# A minibinder against a DUF4259 domain-containing protein

The target is a DUF4259 domain-containing protein from Chlorobiales.

Target sequence: MGIWGSDIFENDAAAAAKAIFDDALSEGLSVADATKRVREELDAIAQDESVAAVIHIALAALQLENKSLQPDIKSEVINIIKSGKSLSHWADLGEVNLTQRKQVLSVLGASLSA

Starting binder: PSMEELLHRSGQKAVAFGRALLAYYEDLARENPGDPLAARKLARGQRLLREFEARYEKFKRDFEEELRRRQ

All structures and binding effects described here are computed rather than measured, and may be mistaken.

## Helix 1 and the target's N-terminal region

The first mutant changes binder Ser10 to Thr and is expected to make little difference. Serine has no lasting contact here, and threonine only grazes target Ile3 and Leu93. The starting design remains the current lead.

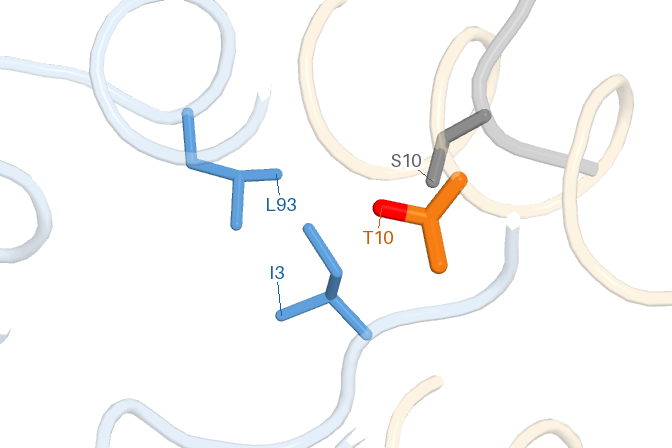
Ser10 to Thr beside target Ile3 and Leu93, with the old side chain gray, the new one orange and target residues blue. These views use one predicted model apiece and draw its polar contacts as dashes; the text counts only contacts that most of the models share.

Replacing Phe17 with Leu and Ala20 with Pro is expected to hurt. The phenyl ring lies against target Asp12, Ala13, Ala16 and Ile45, while the smaller leucine misses Ala16. Proline retains alanine's contact with target Ile45 but may distort helix 1, so either replacement could be responsible.

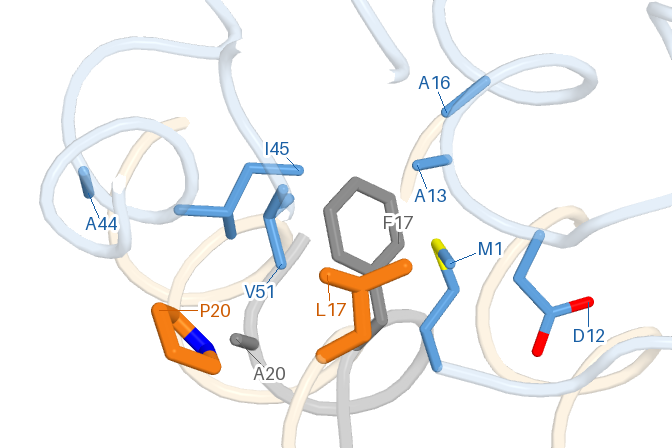
Phe17 to Leu and Ala20 to Pro, with target Asp12, Ala13, Ala16 and Ile45.

Ala14 to Ser, together with Leu67 to Ile, is expected to help greatly. Where alanine only brushes the target, serine hydrogen-bonds to its Asp12; position 67 has no steady contact either way. Binder Ser10 also gains a hydrogen bond to the backbone of target Ile3, and binder Arg47 a salt bridge to target Asp23. Neither replacement can be credited alone, and both enter the current lead.

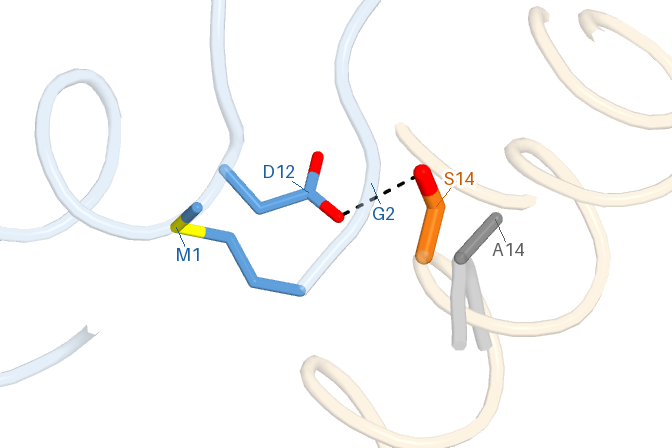
Ala14 to Ser, with target Met1, Gly2 and Asp12.

The combination of Ser10 to Tyr and Ser14 to Arg is expected to hurt. Tyrosine gives up the hydrogen bond to target Ile3. Arginine binds that backbone instead and lies against target Gly2, leaving the bond to Asp12 unmade. These bulky side chains may fit poorly so near the target's backbone.

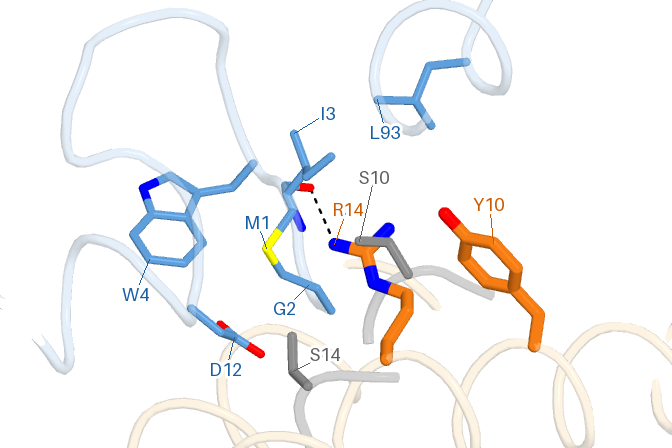
Ser10 to Tyr and Ser14 to Arg, with target Gly2, Ile3, Asp12 and Leu93.

Glu4 to Pro is expected to help, and it joins the current lead. Neither residue keeps a contact with the target, so the interface offers no explanation. Proline is often well accommodated in the first turn of a helix, which may matter here.

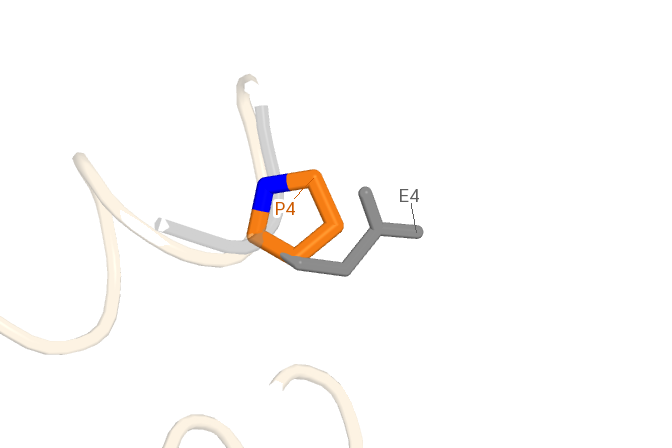
Glu4 to Pro, with no target residue near enough to draw.

## The central surface and its margins

Changing Leu48 to His is expected to hurt badly. From helix 2, leucine covers target Ala16 and Ala19, whereas histidine scarcely reaches Ala19. A polar ring is probably a poor partner for two methyl groups.

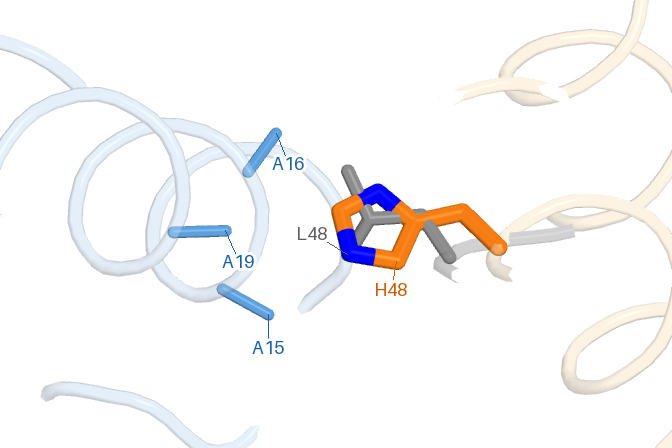
Leu48 to His, with target Ala15, Ala16 and Ala19.

A mutant carrying Leu7 to Ile and Ser14 to Asn is expected to hurt greatly. Position 7 loses its faint contact with target Ile3 and Trp4. Asparagine rests on target Gly2 instead of bonding to Asp12, and binder Ser10 loses its hydrogen bond too. Position 14 again seems short of room, although isoleucine may contribute.

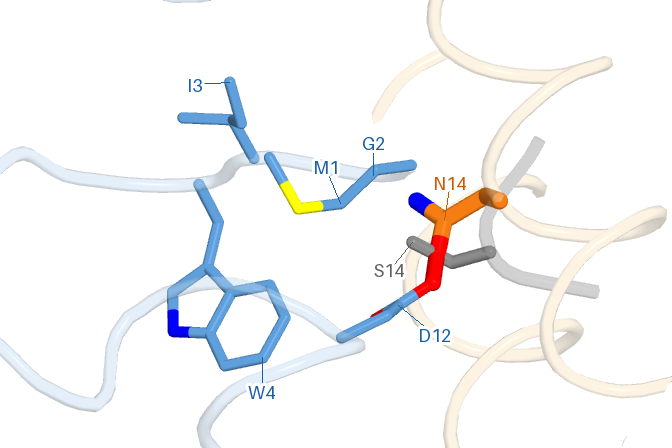
Ser14 to Asn, with target Gly2, Ile3, Trp4 and Asp12.

Leu21 to Ala with Arg40 to Glu is expected to hurt severely. Leucine spans target Leu42 and Ile45, but alanine reaches only Ile45. At position 40, a salt bridge to target Glu27 becomes a meeting of two negative charges. Lost packing and repulsion are both plausible causes.

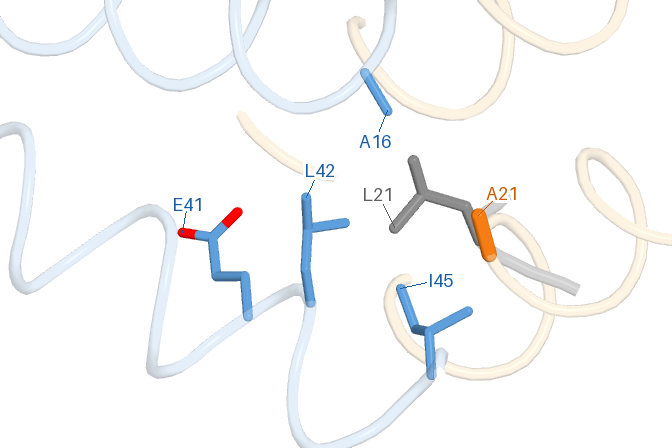
Leu21 to Ala, with target Ala16, Glu41, Leu42 and Ile45.

On its own, Phe17 to Ile is expected to hurt. Isoleucine keeps target Ile45 but lets go of Asp12, Ala13 and Ala16. Its short, branched side chain apparently cannot stretch between the two target helices as the ring does.

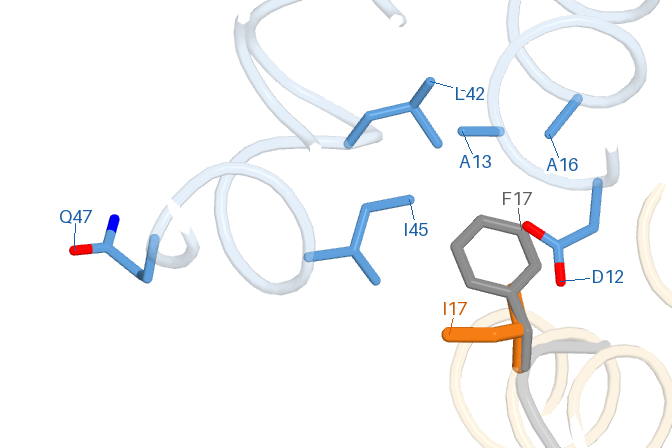
Phe17 to Ile, with target Asp12, Ala13, Ala16 and Ile45.

Met3 to Gln is expected to be neutral and is not kept. Both side chains merely skim target Leu93 and Asn97, which suggests that polarity matters little at this edge.

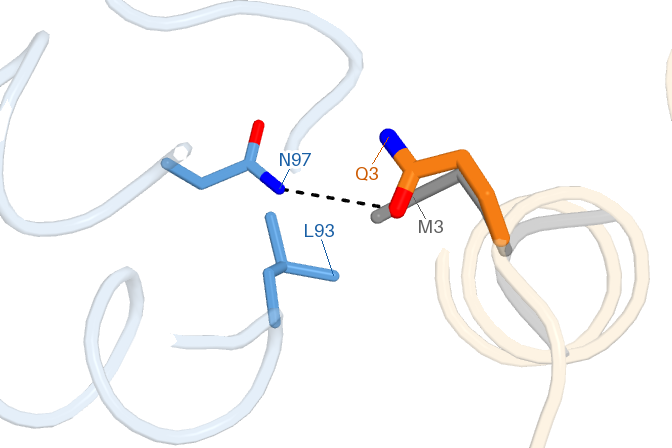
Met3 to Gln, with target Leu93 and Asn97.

Pairing Arg9 to Glu with Ser14 to Ala is expected to change little, and the current lead stands. Position 9 has no steady target contact with either charge. Alanine forfeits the hydrogen bond to target Asp12, which cautions against crediting the earlier large gain to that bond. Unless Glu9 compensates, small size may matter more at position 14 than the hydroxyl.

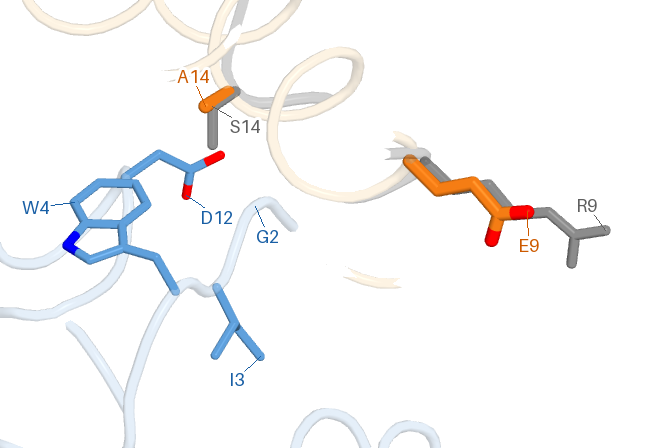
Ser14 to Ala and Arg9 to Glu, with target Gly2, Trp4 and Asp12.

## Around target Asp23, Ile45 and Trp4

Arg44 to His is expected to hurt greatly. Arginine lies along target Ala19, Ile20 and Asp23 and forms salt bridges with both Asp23 and Glu41. Histidine, shorter and mostly uncharged, manages only contact with Ile20 and a hydrogen bond to Asp23. The site appears to need both reach and charge.

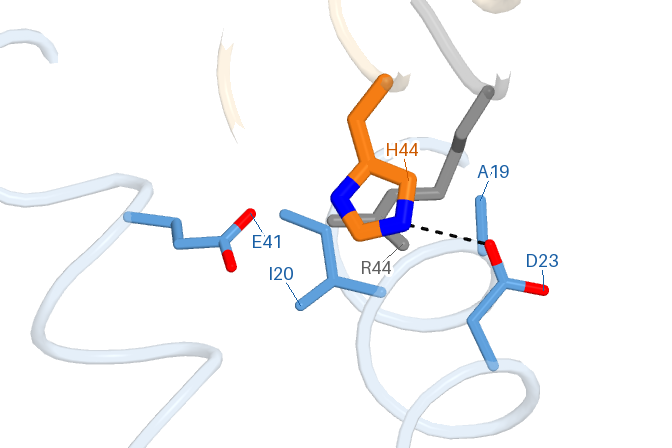
Arg44 to His, with target Ala19, Ile20, Asp23 and Glu41.

For Phe17 to Met, no appreciable change is expected, and phenylalanine stays. Methionine loses target Ala13 and Ala16 but, unlike isoleucine, still touches both Asp12 and Ile45. Spanning that gap may count for more than aromaticity. Leucine also spans it, which casts suspicion on the proline in that earlier mutant.

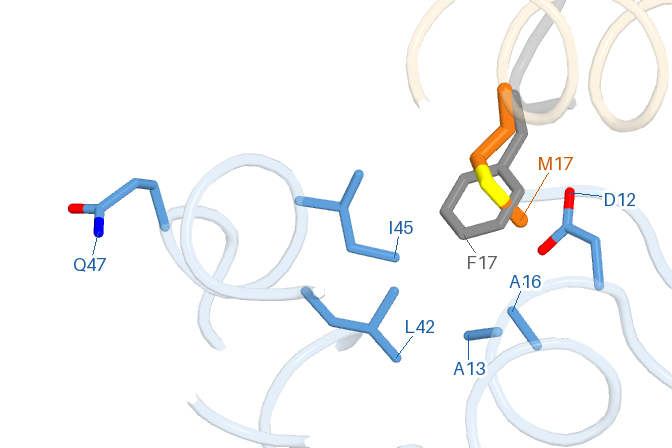
Phe17 to Met, with target Asp12, Ala13, Ala16 and Ile45.

Together, Phe52 to Leu and Arg55 to Asn are expected to hurt. Leucine preserves the ring's contact with target Trp4 but not those with Asp12 and Ala15. Asparagine hardly reaches Trp4, against which arginine rests. Both side chains shrink, and their shares of the loss cannot be separated.

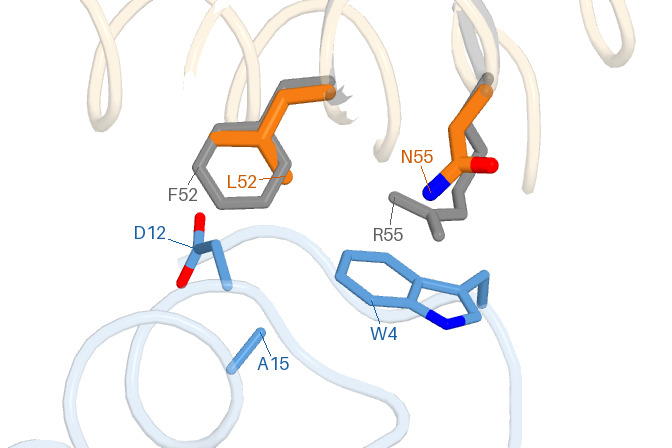
Phe52 to Leu and Arg55 to Asn, with target Trp4, Asp12 and Ala15.

The mutant with Phe17 to Tyr and Leu21 to Ile is expected to hurt severely. Tyrosine keeps target Ile45 but trades Asp12, Ala13 and Ala16 for Met1 and Val51. Isoleucine retains leucine's partners, target Leu42 and Ile45. The added hydroxyl may displace the ring, though branching at position 21 could also be costly.

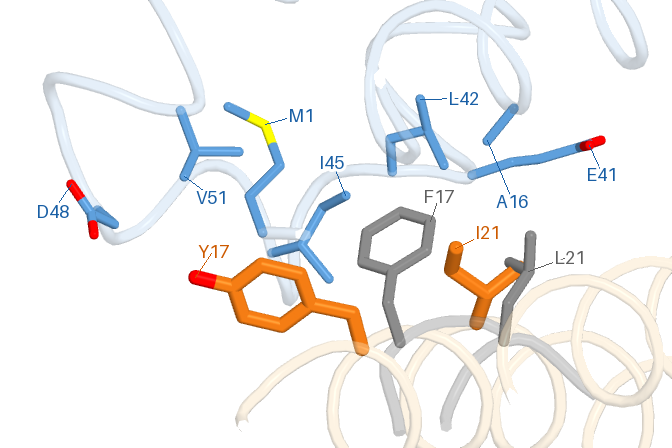
Phe17 to Tyr and Leu21 to Ile, with target Met1, Leu42, Ile45 and Val51.

## The rim and the face of helix 2

Leu6 to Lys is expected to leave binding much as it is. Lysine maintains the packing against target Leu93 and adds hydrogen bonds to the backbone of Asp92 and Leu93. Such bonds may simply replace those made with water. The current lead keeps leucine.

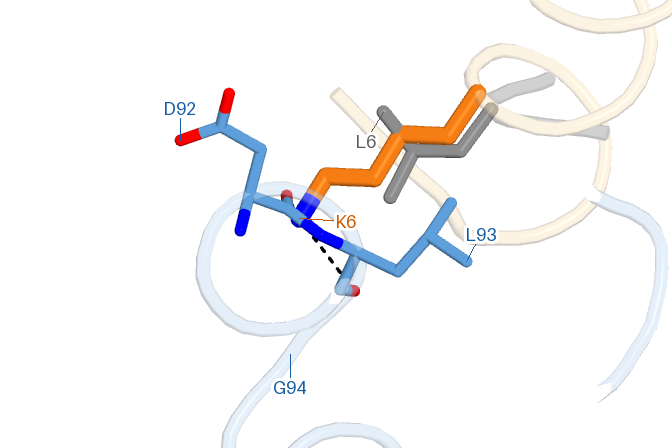
Leu6 to Lys, with target Asp92, Leu93 and Gly94.

Changing Leu37 to Phe is expected neither to help nor to hurt, and it is not carried forward. Leucine brushes target Glu27 and Arg37, while the ring settles against Glu27. A charged neighbour probably offers it little hydrophobic reward.

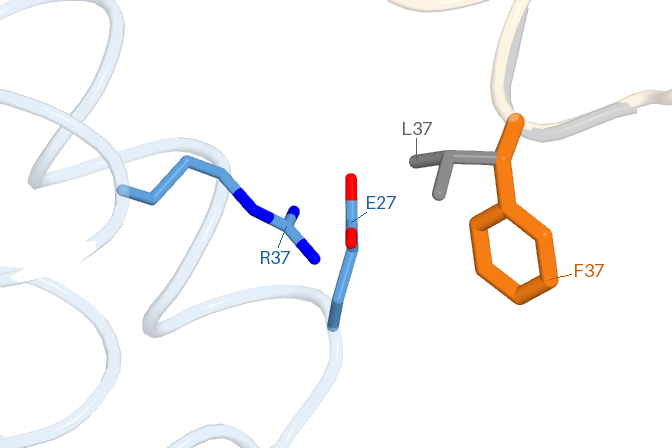
Leu37 to Phe, with target Glu27 and Arg37.

Arg55 to Pro is expected to hurt badly. The contact with target Trp4 disappears, and binder Leu6, Ser14 and Phe17 on the other helix lose packing as well. Unlike Pro4, this proline lies well inside a helix, where it may bend the scaffold.

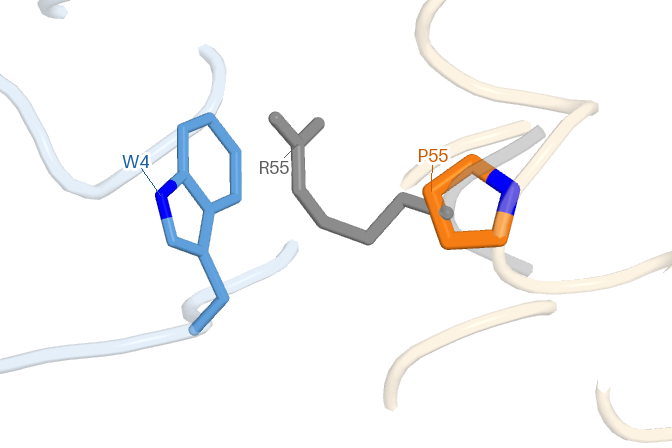
Arg55 to Pro, with target Trp4.

Arg44 to Lys combined with Arg47 to Phe is expected to hurt. Lysine keeps the salt bridge to target Asp23 but loses the one to Glu41, along with arginine's packing. Phenylalanine gives up position 47's bridge to Asp23 and finds no steady partner. Charge alone may not suffice at position 44, though either replacement could explain the result.

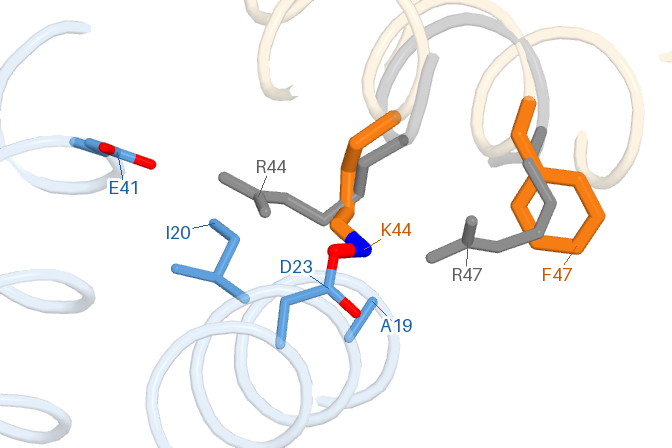
Arg44 to Lys and Arg47 to Phe, with target Ala19, Ile20, Asp23 and Glu41.

## The interface as a whole

The best design carries Glu4 to Pro, Ala14 to Ser and Leu67 to Ile, and is predicted to bind far better than the starting one.

Final binder: PSMPELLHRSGQKSVAFGRALLAYYEDLARENPGDPLAARKLARGQRLLREFEARYEKFKRDFEEEIRRRQ

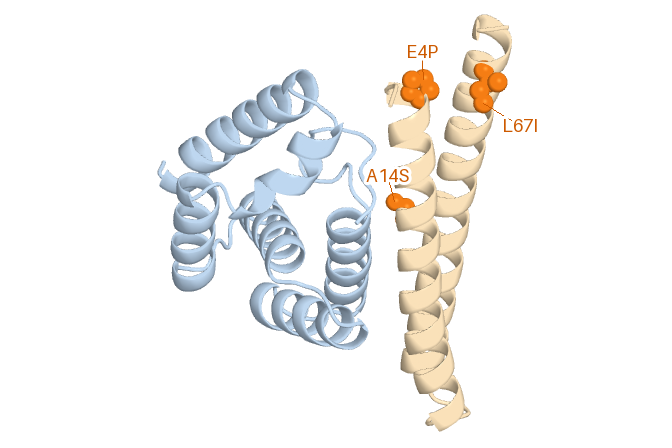
The final complex, with the target pale blue, the binder pale orange and side chains that differ from the start as orange spheres.

The predictions favor a nonpolar centre on the binder. Position 17 needs a side chain that spans target Asp12 and Ile45, such as phenylalanine or methionine. Binder Leu48 covers target Ala16 and Ala19, and binder Leu21 meets target Leu42 and Ile45. Binder Phe52, Arg55 and Phe59 gather around target Trp4.

Beside this centre, they favor positive charge facing the target's acids, most clearly binder Arg44 between target Asp23 and Glu41, with less direct support for binder Arg40 and Arg47. Binder position 14 appears to need a small residue, serine or alanine.

The predictions argue against shortening the central side chains or making them polar, placing an acid opposite target Glu27, and putting proline in the middle of either helix. Extra contacts at the rim bring no expected gain in the mutants tried.